The binder covers a patch of the DUF1801 domain-containing protein from Microcella daejeonensis where strands meet loops. The surface is rich in arginine, with a tryptophan and several small nonpolar side chains among the charges.

Target sequence: MSADEVEGFIAGLPAPQRETMAALCAVIRGSDARLTESIAWGAPSFSLDDHLFTTGIDRRSGRVRLVLHSGARSTLAMRGRIDDATGMLEWKSDDRAVLHLADAAGVEAAQPALTALLREWVAAVGKGPAPEAGVEQGGASGDPA

Starting minibinder sequence: QELSDDEVEDEYQTEFMFILMRAEARGLSDAEIEAVLRRYAAGMSPSIQRYVRRFIRRHIYRR

In silico complex, binder last:
Amino acid sequence: MSADEVEGFIAGLPAPQRETMAALCAVIRGSDARLTESIAWGAPSFSLDDHLFTTGIDRRSGRVRLVLHSGARSTLAMRGRIDDATGMLEWKSDDRAVLHLADAAGVEAAQPALTALLREWVAAVGKGPAPEAGVEQGGASGDPA
Amino acid sequence: QELSDDEVEDEYQTEFMFILMRAEARGLSDAEIEAVLRRYAAGMSPSIQRYVRRFIRRHIYRR
Repeated sequence: MSADEVEGFIAGLPAPQRETMAALCAVIRGSDARLTESIAWGAPSFSLDDHLFTTGIDRRSGRVRLVLHSGARSTLAMRGRIDDATGMLEWKSDDRAVLHLADAAGVEAAQPALTALLREWVAAVGKGPAPEAGVEQGGASGDPA
Repeated sequence: QELSDDEVEDEYQTEFMFILMRAEARGLSDAEIEAVLRRYAAGMSPSIQRYVRRFIRRHIYRR
């Protein structure tokens, strides 16, 4: 079972990183019961159809990193869809963002906002690409095509 | 100022992860993925070029 693989990975971490990663993974699990977990790219990663929330550990600082994305087969413009309750996202492109957590206390302090962010991310991915222009009676702005 | 190997990894792992992930989804071969990663890093510092070689070894060739 992939959850055993993630637990084994976490158990092998040094204590500060172990506590932080365990806390982060628990928050991610609690955000949506449909998520499955595995080790991908050397760390815990959480998926629905494809990977959404991929963790990592910065080697120099020991900070835990979380990458929010929509996997390999879709380039969803997430930046325009997400109202970031954490205020911690660093957008790397329109379709992916990163945040960092220094320790387990930081995860616990951020937990309500992080849970809200992750739930919002899942919901936005579930909606897929934006609806066709002209579905609503409000008319679109004049963006170039 | 050249970053240490750990600093380079911290700054670039996520970007190389996405390049790899997307190339795999397109069905690129291991050799094609290696070429994409090396091309991305071309012109970057020697430490970044050392890191991309380690990344390729670890994640494409599993060594």

At the start, the binder's first helix makes most of the contacts. Its acidic residues face target R59 and R60, its M17, F18 and M21 cover the area around target W41, V67 and H69, and its R22 pairs with target D95. Binder H59, on the third helix, also touches target W41. All structures and binding effects here are computed, not measured. Each design is compared with the parent sequence, the best one up to that point.

The first design combines E9R, M17I, F18I and R22E, and comes out far behind in the prediction. It has no reliable placement on the target. Binder E9 and R22 form salt bridges with target R59 and D95, so reversing their charges probably creates repulsion, though the isoleucines may also fit poorly.

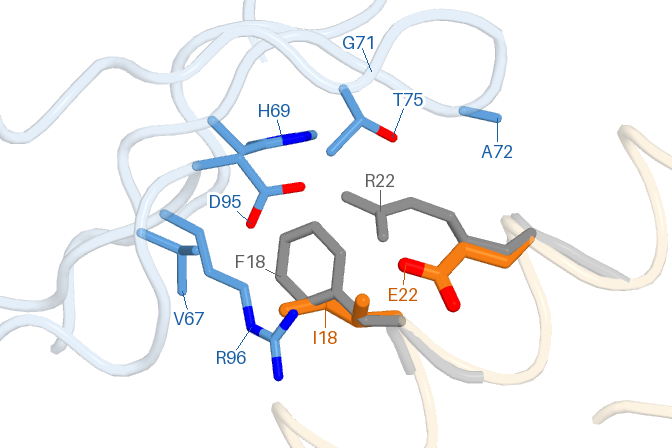
R22E and F18I overlaid on the parent's pose near target V67, H69, D95 and R96, with old side chains gray, new ones orange and target residues blue. Each close-up shows one of several predicted models, with close polar atoms joined by dashes; the text follows the consensus of the predictions, so the two can differ.

Q13R with M17A is predicted to destabilize the complex. The binding geometry is uncertain, but arginine would replace a hydrogen bond to target R65 with a like charge, and alanine would offer less surface to target W41 and T54.

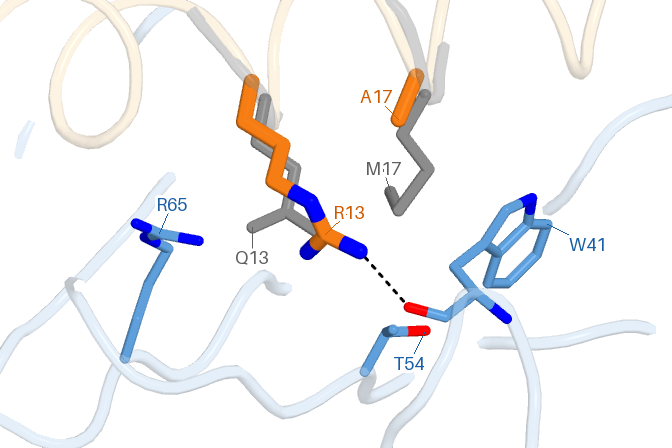
Q13R and M17A beside target W41, T54 and R65.

M17V alone leaves the prediction about level and is not carried forward. Valine keeps the contact with target W41 and loses T54, suggesting that methionine's longer reach is dispensable.

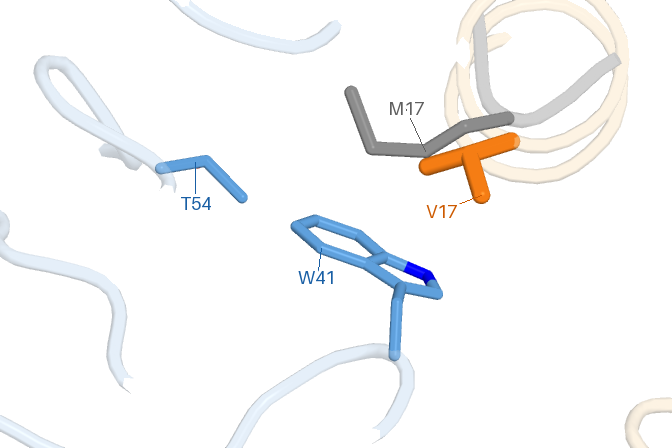
M17V beside target W41 and T54.

Together, D6E, E7Q, E15H and R22N bring a large predicted loss. No dependable pose emerges. The last three edits remove the charged partners of target R60, R96 and D95, a plausible cost that cannot be divided among them.

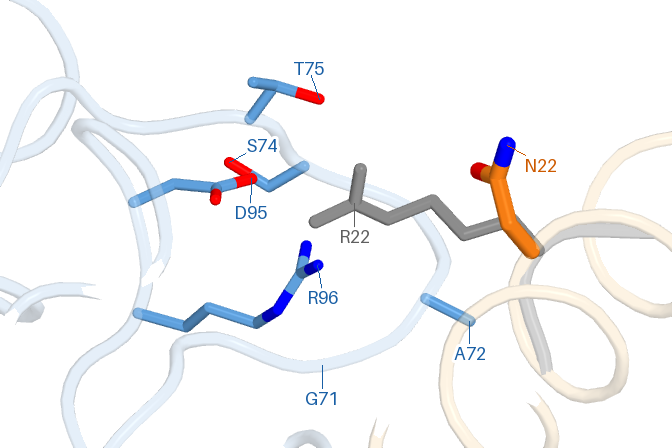
R22N overlaid on the parent's pose near target T75, D95 and R96.

The design with M17S and R22I falls far behind in the prediction. Its position on the target is unresolved. Serine presumably covers target W41 poorly, and isoleucine cannot replace the salt bridge to target D95.

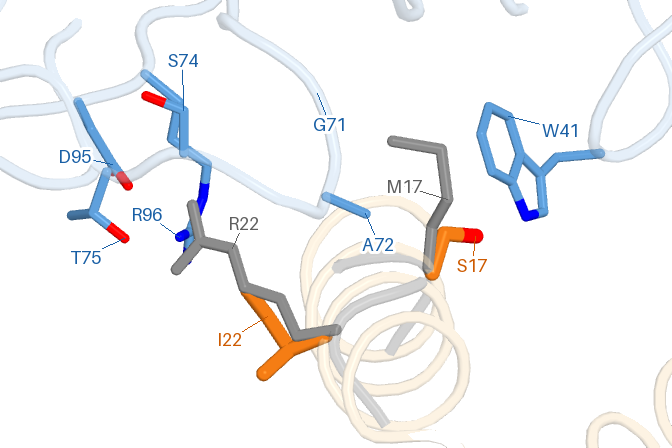
R22I and M17S overlaid on the parent's pose near target W41 and D95.

D6A plus D10N gives a predicted loss, again without a trustworthy pose. In the parent sequence, D6 rests against target R59 and R60, and D10 hydrogen bonds to their backbone. Negative charge beside this basic loop may be worth more than relieving the repulsion between binder D10 and target D58.

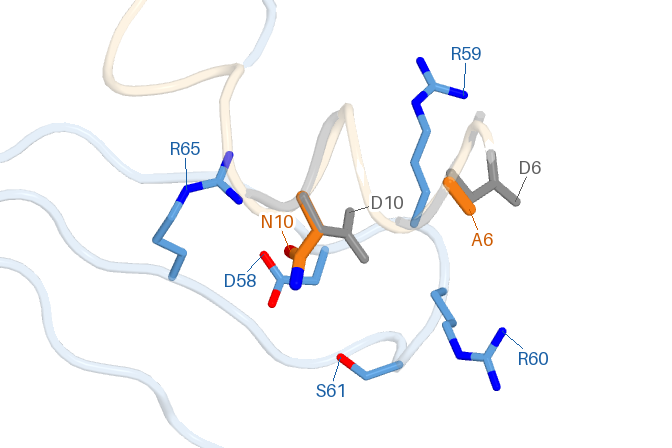
D10N and D6A overlaid on the parent's pose near target D58, R59 and R60.

With E7D, the prediction is essentially unchanged, and the parent sequence stays. The shorter acid still forms a salt bridge with target R60, and a new hydrogen bond from binder S4 to that arginine brings no evident advantage.

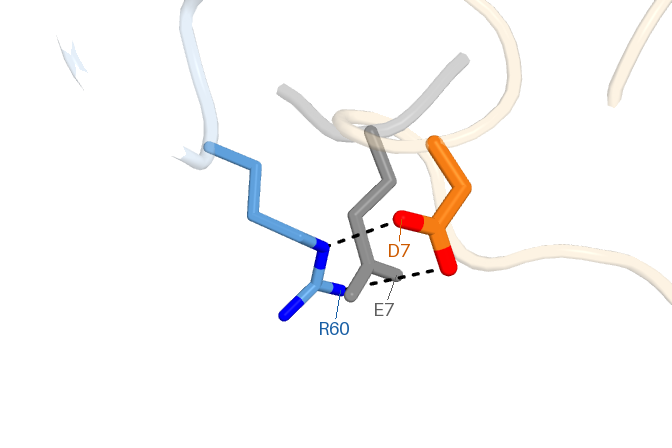
E7D beside target R60.

T14D with L20H comes out ahead in the prediction, and both edits enter the parent sequence. Binder position 14 trades a hydrogen bond to target R65 and contact with V67 for a salt bridge to target R96. Histidine hydrogen bonds to target W41, which leucine only grazes, and binder F55 now meets that ring too. Either edit could account for the gain.

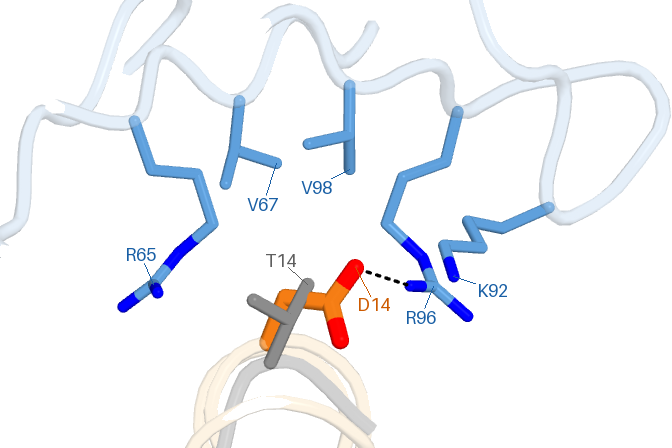
T14D among target R65, V67, K92, R96 and V98.

M17F is predicted to destabilize the complex. Phenylalanine keeps target W41 and loses T54, but valine does the same without penalty. The ring's bulk is a likelier cause: binder F55 leaves target W41, and binder D14 switches its salt bridge from target R96 to R65.

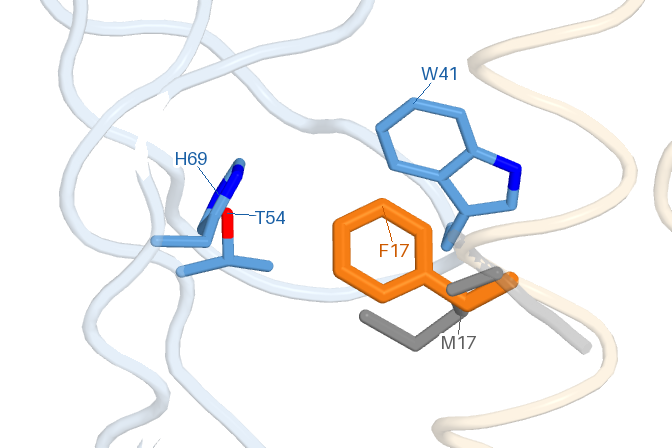
M17F beside target W41, T54 and H69.

Pairing R22E with A25L produces a large predicted loss, with no credible bound arrangement. Glutamate would face the like charge of target D95, while leucine may crowd target A72 and R73, the loop residues against which binder A25 sits.

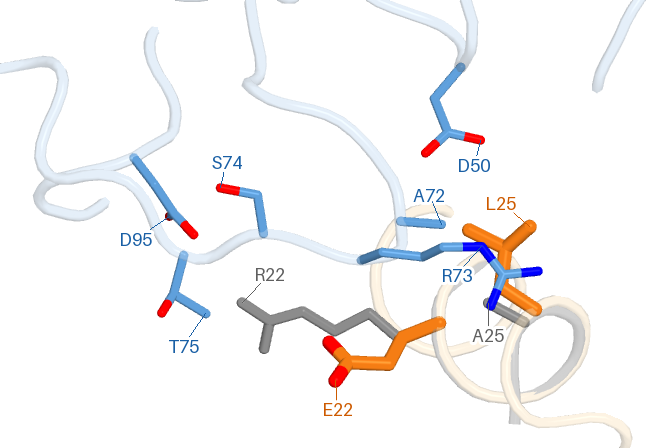
A25L and R22E overlaid on the parent's pose near target A72, R73 and D95.

H59F, on the third helix, yields a predicted gain and is carried forward. Both rings lie against target W41, and the more hydrophobic phenylalanine probably suits the indole better. Elsewhere, binder D14 gains a salt bridge to target K92, while binder E15 loses its bridge to target R96.

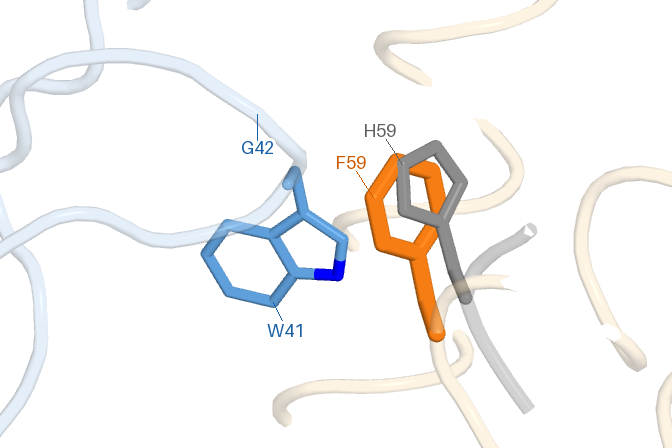
H59F beside target W41 and G42.

F18N, R22Y, A25W and F55D are together predicted to destabilize the complex greatly. Without a reliable pose, only the old contacts offer clues. The edits remove the charged partner of target D95, add bulk beside target A72 and R73, and take aromatic rings away from target R96 and W41.

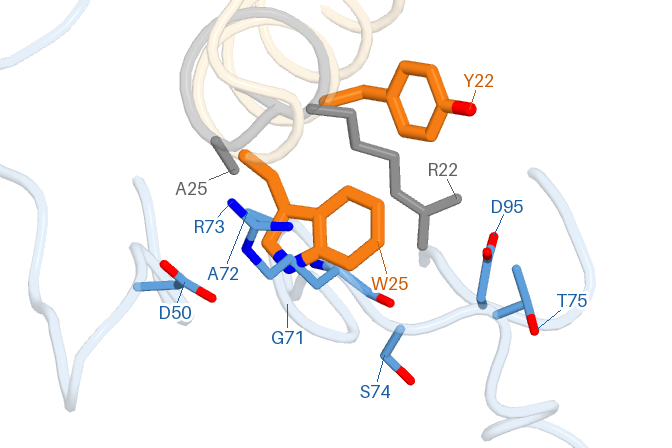
A25W and R22Y overlaid on the parent's pose near target A72, R73 and D95.

The design carrying E7Q, D14Q, M21I and F59T comes out behind in the prediction. The glutamines still touch the target but give up salt bridges to its R60, K92 and R96. Isoleucine misses target H51 and H69, which methionine reaches, and threonine hardly meets target W41. Lost charge pairing and thinner packing may both contribute.

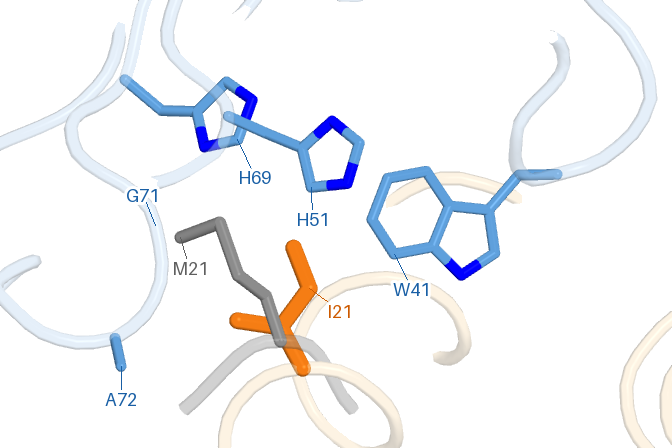
M21I among target W41, H51, H69, G71 and A72.

Combining D10K, F18R, M21Y and F59Y leads to a large predicted loss. The binder cannot be placed with confidence. Its new positive charges would approach target R59, R60 and R96, and tyrosine may be too rigid for the space that binder M21 fills.

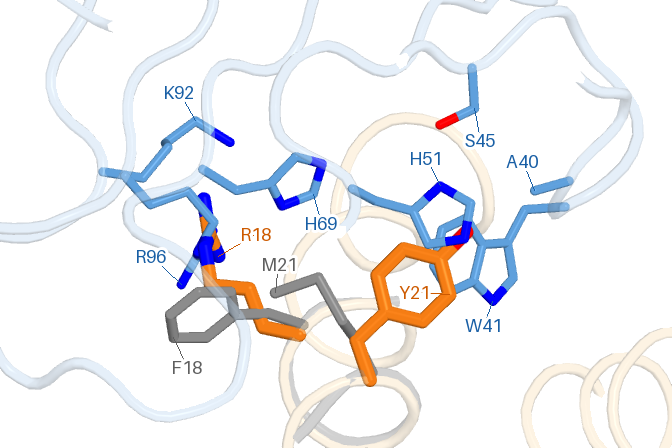
M21Y and F18R overlaid on the parent's pose near target W41, H51, H69 and R96.

Q13F, M17V, F18S and R26A are predicted to stabilize the complex greatly, and all join the parent sequence. Binder F13 exchanges a hydrogen bond to target R65 for packing across target W41, T54, R65 and V67. Valine touches target W41 and H69, serine hydrogen bonds to target R96, and binder D14 settles against target K92, R96 and V98. Binder position 26 makes no lasting contact before or after. The new aromatic packing is a plausible source of the gain, since M17V alone is neutral in the starting sequence, but no design isolates it.

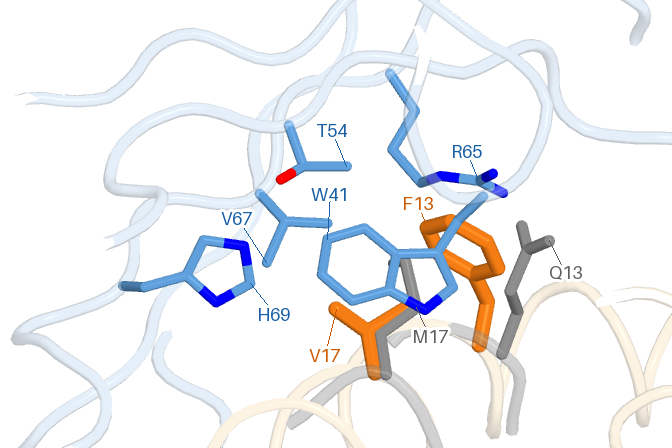
Q13F and M17V among target W41, T54, R65, V67 and H69.

R22F registers a predicted loss. The ring lies against target A72 and S74, but forfeits arginine's salt bridge to target D95 and its hydrogen bonds to target T75 and the G71 backbone. Binder V17 also loses target H69. This single edit suggests that nonpolar contact cannot replace arginine's polar network.

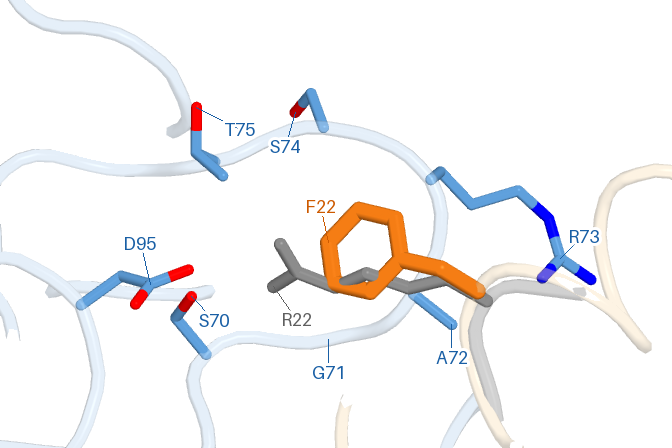
R22F among target G71, A72, S74, T75 and D95.

The best design overall carries Q13F, T14D, M17V, F18S, L20H, R26A and H59F. It comes out far ahead of the start in the prediction, with a confidently modelled interface.

Final sequence: QELSDDEVEDEYFDEFVSIHMRAEAAGLSDAEIEAVLRRYAAGMSPSIQRYVRRFIRRFIYRR

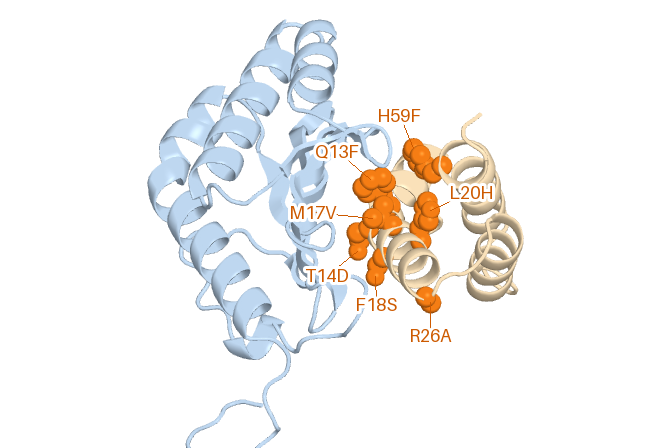
The whole final complex, with the target pale blue, the binder pale orange and side chains that differ from the start as orange spheres.

The predictions favor a binder that surrounds target W41 with mostly hydrophobic side chains: phenylalanines at 13, 55 and 59, a compact valine at 17 and a flexible methionine at 21, with H20 adding a hydrogen bond. Among these, only F59 has a gain shown in isolation. Around that core they favor acids, at binder 6, 7, 9 and 10 for target R59 and R60, and at 11, 14 and 15 for target K92 and R96. Serine serves at binder 18, and alanine fits at 25. Arginine is favored at binder 22, facing target D95, and every design that replaces it falls behind.

Single edits argue against phenylalanine at binder 17 or 22. Combined edits argue, less specifically, against neutralizing or reversing the interface charges, placing positive residues opposite the target's arginines, enlarging binder position 25, and putting small polar side chains where hydrophobic ones cover target W41.